Notes on a nanobody against a YCII-related domain from Cyanobacteriota

The target was a YCII-related domain-containing protein from Cyanobacteriota; the chain modelled may be one domain of it.

Target sequence: MPWFIKRETLRCSGAKMRQTIAEHHDWVHRLRAEGVSISSGYLVDGQGTPGGGGLLLLQASDYRSAEALILQDPMVRSGQVDWQLHQWVAAVGQLNAT

The site combined a helical face (Tyr63, Arg64, Glu67, Ala68, Leu71, Gln72, Val76 and Arg77 among others) with a strand running from Val81 to His86, and Arg11, Gly79 and Gln80 in loops nearby. It therefore offered a binder charge of both signs, a greasy patch around Leu71, and aromatic rings at Tyr63 and Trp83.

The binder was a nanobody of 115 residues, numbered here straight along the chain rather than by an antibody scheme.

Starting binder sequence: QVQLQESGGGLVQAGGSLRLSCAASGSVSGFRMMTWYRQAPGKQREWVATMTNGGLTNYASSVEGRFTLSRDNAKNTVYLQMNSLKPEDTAVYYCNLRRSNRGYWGQGTQVTVSS

A model of the two together, with the target as the first chain:
Amino acid sequence: MPWFIKRETLRCSGAKMRQTIAEHHDWVHRLRAEGVSISSGYLVDGQGTPGGGGLLLLQASDYRSAEALILQDPMVRSGQVDWQLHQWVAAVGQLNAT
Amino acid sequence: QVQLQESGGGLVQAGGSLRLSCAASGSVSGFRMMTWYRQAPGKQREWVATMTNGGLTNYASSVEGRFTLSRDNAKNTVYLQMNSLKPEDTAVYYCNLRRSNRGYWGQGTQVTVSS
């Protein structure tokens, strides 16, 4: 099953997004309980400083199916993130996210 | 590049109807999805409805059965038909168009529903 990457950056301060982030984590937990391969995190620099934005890794049957899942994401529904969705196509190795 | 303009907002009594338009300066035939959001004063922005380029539509539960999306590719415009309006629908309505993995926002149109 293909892997997809959703990158996002906030359009507003992170302090205003605390509740939405919590809802996002709950949504990811529910999908995982349903058997969806999905993981959520954020990106830090070489000093461990946040600011690289959010990263969501998910499996779906195709790009359209991944988009349908992303439309449910509380972060996306808030209208407060800019986001991009790409398929990760393995050239060497494989993702093993559990 | 792509510029979006919402229109069709205004003041309407409860139970009334409005039709919002989101007009794009570029072609809407190249979009992947068009989404309406709304934001009432003092509240978080919320998702209202999404249309994909394949014509599939999804609605928030609070508006399902009352609001309908449609498009006119010749006019580069997506419409939101709002029927059976309630005071709780009062908000600024924004459209967002996604093309080539990039989203574009309009400036919003005010909808006010009086009781």

In the starting model, binder Arg32 and Met33 (CDR1) and Thr50 (CDR2) met the helices, while Arg98 and Asn101 (CDR3) met the strand. Framework residues Tyr37, Trp47 and Trp105 added contacts at the edge. The structures and the outcomes below all come from computer models, and no experiment has yet tested any of them.

The first design put serine in place of Arg32 and glycine in place of Arg98. Arg32 had packed against target Tyr63 and formed a salt bridge with Glu67; the side chain of Arg98 had hydrogen-bonded to the backbone of Trp83 and lain against that residue. The pair was predicted to bind more weakly, so the parent sequence stayed as it was. The model gave no reliable placement for the new residues. Losing two long, positively charged side chains is a likely reason, though the design cannot divide the blame.

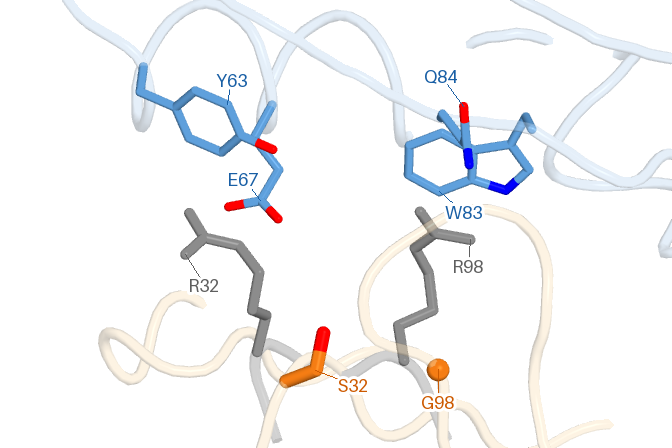
Serine in place of Arg32 and glycine in place of Arg98, with target residues Tyr63, Glu67, Trp83 and Gln84; old side chains are gray, new ones orange and target residues blue. These views use one predicted model apiece and draw its polar contacts as dashes; the text goes by what most predictions agree on, which may be fewer bonds.

Next came a single CDR2 swap, methionine in place of Asn58, a residue with no steady contact to the target. This design was predicted to bind far more tightly and became the parent sequence. Met58 now packed against target Leu71. Nearby, the backbone of Gly54 hydrogen-bonded to Arg64, and Leu56 settled on Ala68. A greasy side chain probably suits the neighbourhood of Leu71 better than a polar one.

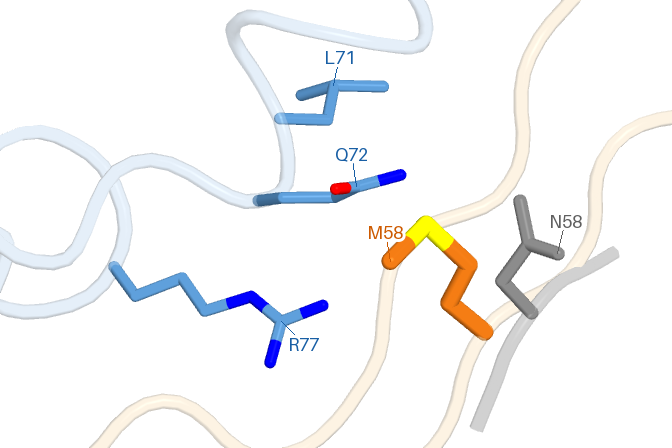
Methionine in place of Asn58, with target residues Leu71, Gln72 and Arg77.

Four swaps were then made together: asparagine in place of Arg32, glutamine in place of Thr50, aspartate in place of Gly54 and asparagine in place of Leu56. The old residues had, in turn, held Tyr63 and Glu67, packed on Leu71, hydrogen-bonded to Arg64 through the backbone, and covered Ala68. The design was predicted to bind far more weakly and was dropped. Asp54 did form a salt bridge with target Arg64, but Asn32 and Gln50 made only slight contact with Glu67 and Leu71, and Asn56 had no steady contact. Met33 also came away from Trp83. One new salt bridge apparently did not repay the combined losses.

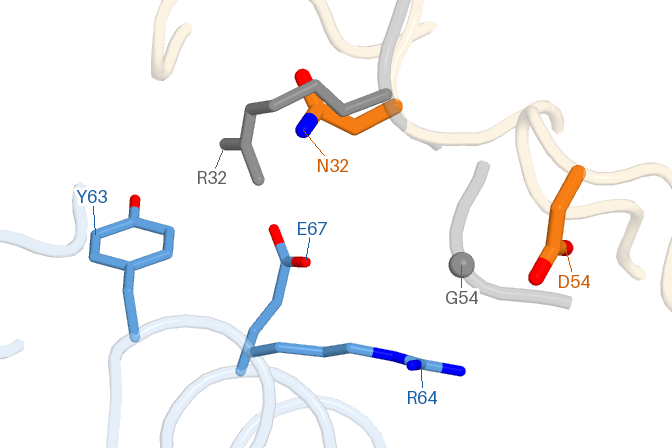
Asparagine in place of Arg32 and aspartate in place of Gly54, with target residues Tyr63, Arg64 and Glu67.

Another four-part design carried aspartate in place of Thr52, lysine in place of Gly55, glycine in place of Arg98 and aspartate in place of Asn101. Thr52 and Gly55 had made only slight contact with Leu71 and Arg64. Arg98 held Trp83, while Asn101 packed on Gln84 and used its side chain to hydrogen-bond to the backbone of Leu85 and to His86. The design was predicted to bind far more weakly, and the parent sequence was kept. No new contacts could be read with confidence. Removing the Arg98 side chain may have contributed, but the four effects cannot be separated.

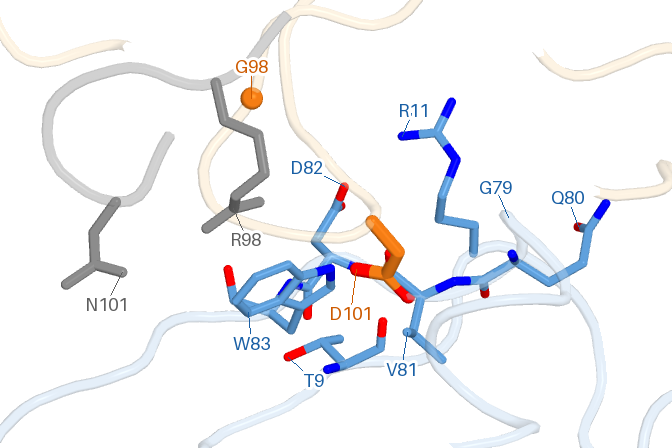
Aspartate in place of Asn101 and glycine in place of Arg98, laid onto the earlier design's pose, with target residues Thr9, Arg11, Gly79, Gln80, Val81, Asp82 and Trp83.

Position 98 was then changed alone, with asparagine in place of Arg98, the residue bound to the backbone of Trp83 and packed against it. The design was predicted to bind far more weakly and went no further. The model was unsure where Asn98 would sit. Asparagine is polar but shorter and uncharged, so it probably could not stand in for arginine.

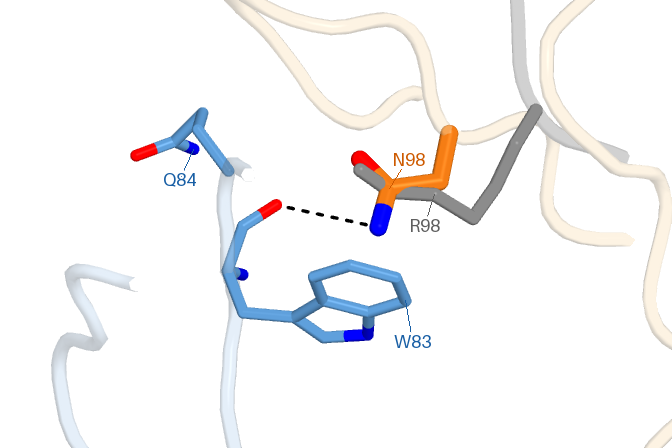
Asparagine in place of Arg98, with target residues Trp83 and Gln84.

The following design combined valine in place of Thr50, asparagine in place of Leu56, tyrosine in place of Met58 and histidine in place of Asn101. Thr50 and Met58 had both packed on Leu71, Leu56 on Ala68, and Asn101 had served Gln84, Leu85 and His86. It was predicted to bind far more weakly, leaving the parent sequence unchanged. None of the four new side chains had a trustworthy position. Trading greasy Leu56 for a polar residue may be part of the cost, but nothing here isolates it.

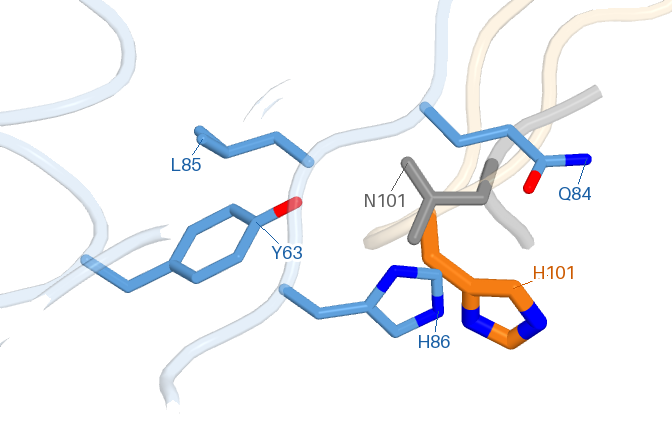
Histidine in place of Asn101, with target residues Tyr63, Gln84, Leu85 and His86.

Arg98 was swapped again, this time with tyrosine in its place. The same contacts with Trp83 were at stake, but now the replacement was large and aromatic. It was predicted to bind far more weakly and was not kept. Again no dependable contacts emerged for the new residue. Since tyrosine is bulky, size alone seems not to be enough; the positive charge of arginine probably matters.

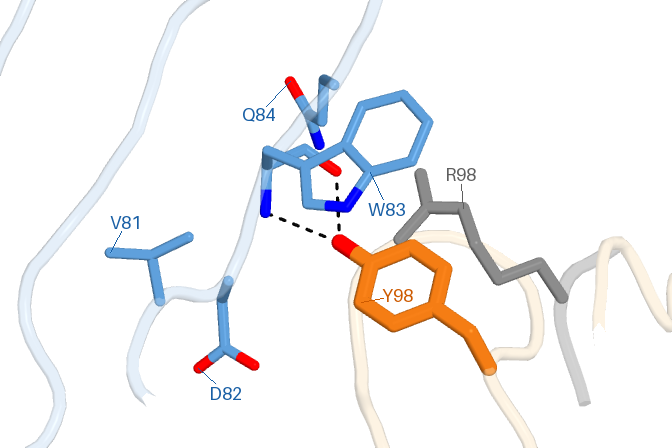
Tyrosine in place of Arg98, with target residues Val81, Asp82, Trp83 and Gln84.

A lone CDR1 swap placed leucine in place of Arg32, the partner of Tyr63 and Glu67. The result was predicted to bind far more weakly, and Arg32 stayed. The modelled position of Leu32 was too uncertain to interpret. Leucine carries no charge, so it cannot form a salt bridge with Glu67, which is the likely reason.

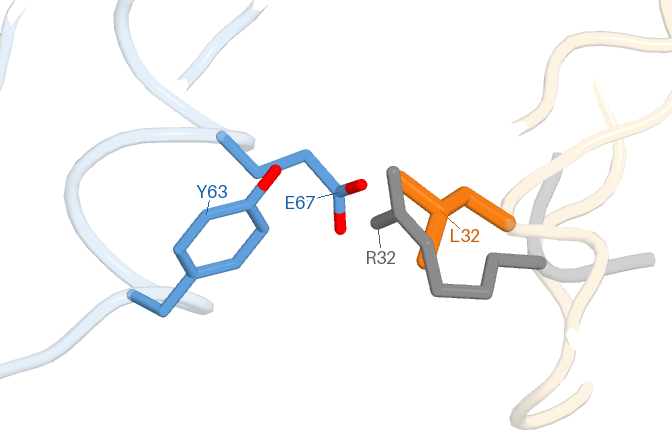
Leucine in place of Arg32, laid onto the earlier design's pose, with target residues Tyr63 and Glu67.

Two swaps followed together: alanine in place of Met34, which had no steady contact, and serine in place of Gly54, whose backbone hydrogen-bonded to Arg64. The design was predicted to bind more tightly, and both swaps entered the parent sequence. Ala34 still touched nothing steadily, while Ser54 packed against Arg64 in place of the backbone bond. These contacts do not clearly explain the gain, and the credit cannot be split.

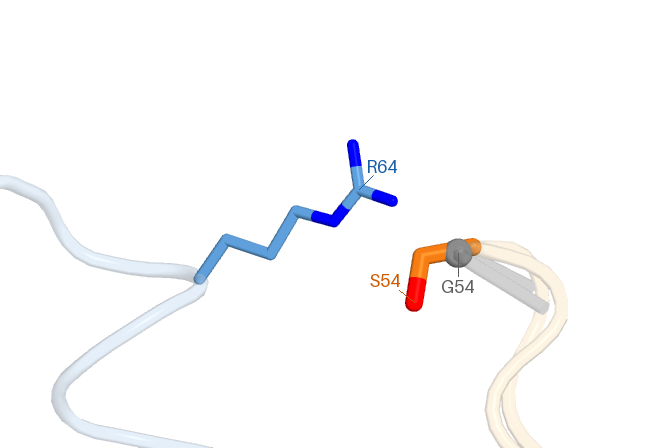
Serine in place of Gly54, with target residue Arg64.

The next swap was serine in place of Asn53, a CDR2 residue without a steady target contact. It was predicted to bind more tightly and was carried forward. Ser53 hydrogen-bonded to target Glu67 through both its backbone and its side chain. A small, polar residue probably sits well beside that negative charge.

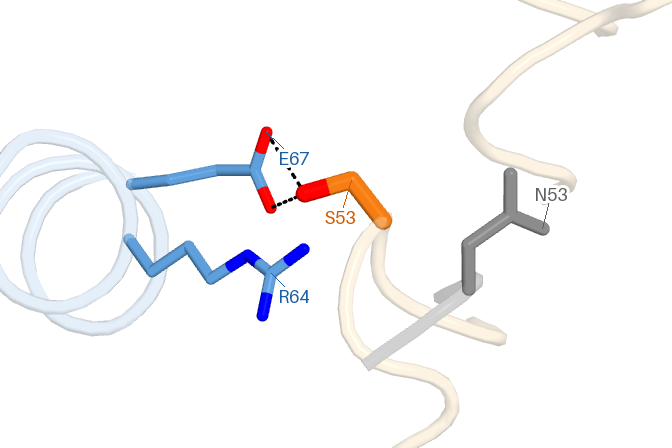
Serine in place of Asn53, with target residues Arg64 and Glu67.

Serine in place of Met33, isoleucine in place of Arg99, glycine in place of Ser100 and phenylalanine in place of Asn101 were tried as a set. Met33 had packed on Glu67, Leu71 and Trp83, and Asn101 had kept its contacts with Gln84, Leu85 and His86; Arg99 and Ser100 had none that were steady. The set was predicted to bind more tightly, and all four swaps joined the parent sequence. Ser33 hydrogen-bonded to Glu67. Phe101 packed on Gln84 and His86 and paired backbone to backbone with Leu85. Arg32 again held Tyr63 and Glu67, and Arg45 packed on Gly79, although Ser53 lost its bonds to Glu67. Gly100 only grazed Tyr63, and Ile99 touched nothing steadily. The broad aromatic ring of Phe101 may have helped, but the four swaps share the credit.

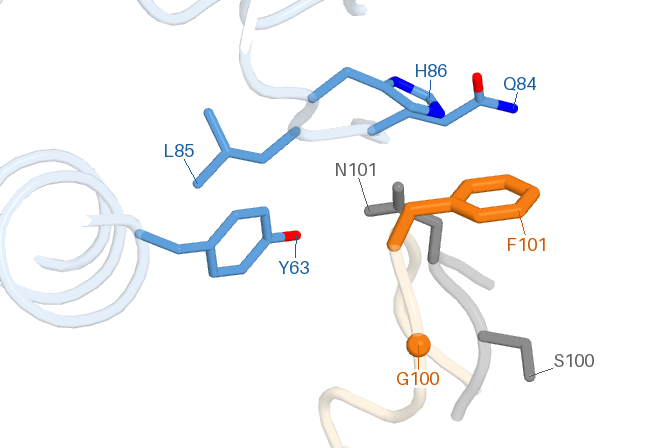
Phenylalanine in place of Asn101 and glycine in place of Ser100, with target residues Tyr63, Gln84, Leu85 and His86.

Tryptophan in place of Ser54 was tested alone; the serine by now made only light contact with Arg64. The design was predicted to bind more weakly and was set aside. Trp54 packed on Arg64, but Ser33 lost its bond to Glu67, Ser53 its bond to Arg64, and Met58 its packing on Gln72. The bulk of tryptophan probably disturbed its neighbours more than it helped.

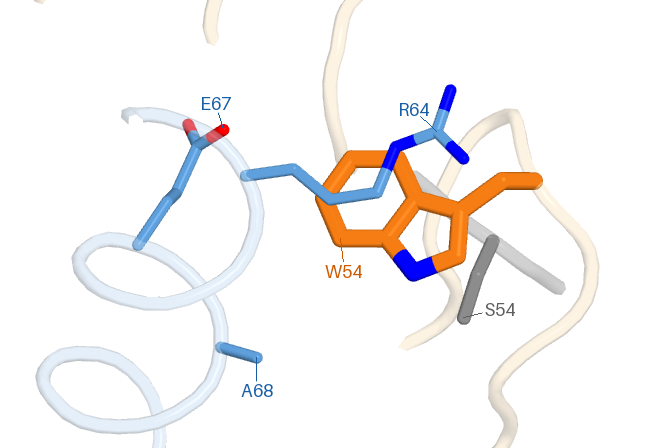
Tryptophan in place of Ser54, with target residues Arg64, Glu67 and Ala68.

Isoleucine in place of Thr50 was paired with alanine in place of Ser53. Thr50 had packed on Leu71, and Ser53 had hydrogen-bonded to Arg64. The pair was predicted to bind far more weakly and was rejected. Ile50 still packed on Leu71, but Ala53 had no steady contact. The whole pose shifted: Tyr37 and Thr52 gained contacts, while Arg32 lost Tyr63 and Glu67 and Ser33 lost Glu67. Alanine has no polar side chain to replace serine's bond, a plausible part of the cost.

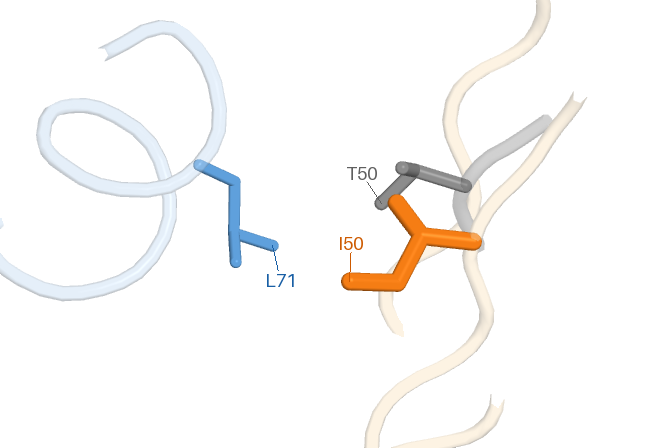
Isoleucine in place of Thr50, with target residue Leu71.

Glutamate in place of Ser53, tryptophan in place of Ser54, serine in place of Phe101 and serine in place of Gly103 came next. Ser53 had bonded to Arg64, Phe101 had held Gln84, Leu85 and His86, and Ser54 and Gly103 had made slight contact with Arg64 and Trp83. The design was predicted to bind far more weakly, and the parent sequence stood. Glu53 formed a salt bridge with Arg64, and Trp54 reached both Arg64 and Glu67. Yet Ser101 only skimmed Gln84, Ser103 only skimmed Asp82, and Ser33 lost Glu67. The small serine probably could not replace the ring at 101, though the other swaps may share the blame.

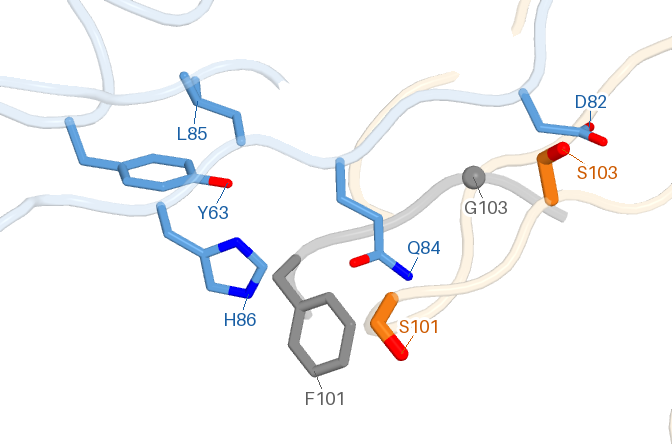
Serine in place of Phe101 and serine in place of Gly103, with target residues Tyr63, Asp82, Gln84, Leu85 and His86.

Another design set asparagine in place of Met58, which now packed on Gln72, and glycine in place of Phe101, with its contacts to Gln84, Leu85 and His86. It was predicted to bind far more weakly and was not adopted. Asn58 made only faint contacts, and Gly101 paired through its backbone with Trp83 instead of Leu85. The pose shifted, and Arg32 lost its salt bridge with Glu67. Two sizeable side chains had gone at once, which probably left less surface in contact.

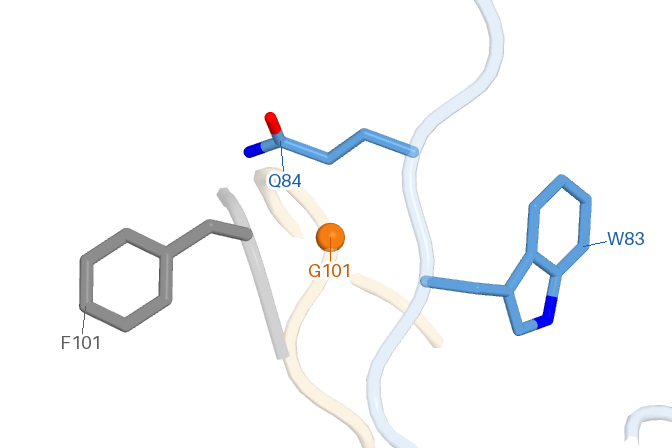
Glycine in place of Phe101, with the old binder laid onto the new pose and target residues Trp83 and Gln84.

Tryptophan in place of Phe101 tested a different ring at the position that packed on Gln84 and His86 and paired with Leu85. It was predicted to bind about as tightly as the parent sequence, which was therefore kept. Trp101 made the same contacts. Either aromatic side chain seems to suit this spot.

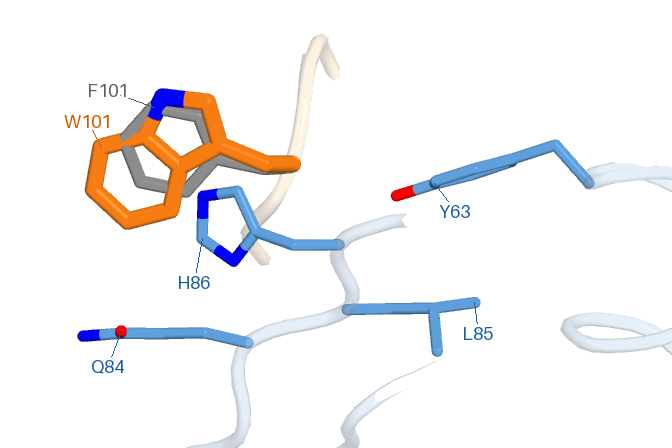
Tryptophan in place of Phe101, with target residues Tyr63, Gln84, Leu85 and His86.

The best design overall was thus the one that brought in Ser33, Ile99, Gly100 and Phe101, on top of Met58, Ala34, Ser54 and Ser53. It was predicted to bind far more tightly than the starting binder.

Best binder sequence: QVQLQESGGGLVQAGGSLRLSCAASGSVSGFRSATWYRQAPGKQREWVATMTSSGLTMYASSVEGRFTLSRDNAKNTVYLQMNSLKPEDTAVYYCNLRIGFRGYWGQGTQVTVSS

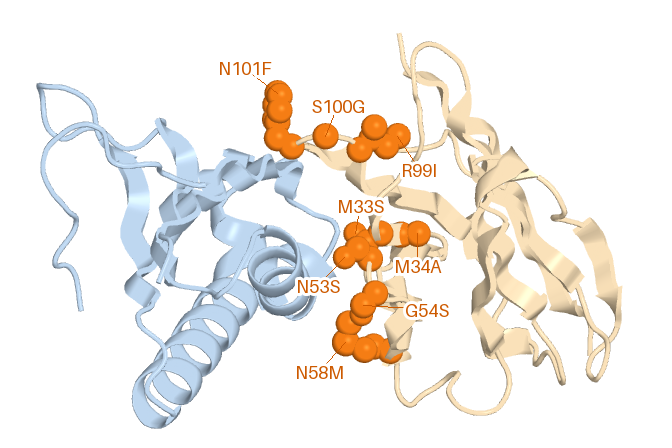
The whole final complex, with the target in pale blue, the binder in pale orange and the side chains that differ from the start as orange spheres.

For this target, the predictions favor keeping arginine at binder positions 32 and 98. Each was costly to replace even alone, and in the best model both formed salt bridges with target Glu67, while Arg98 also held the backbone of Trp83. Position 58 favored greasy methionine over asparagine, near Leu71 and Gln72. Position 101 accepted phenylalanine or tryptophan against Gln84 and His86; glycine and serine there appeared only in losing combinations. Position 53 favored small, polar serine over asparagine, near Glu67 and Arg64, whereas alanine and glutamate failed in company with other swaps. At position 54, serine was better than tryptophan. Thr50 and Leu56 are best left alone, with less certainty, because their replacements were only tried in groups. The gains that came with Ser33 and Ala34 were likewise shared. The main things to avoid are uncharged residues at 32 or 98 and bulk at 54, and a new salt bridge to Arg64 should not be expected to make up for contacts lost elsewhere.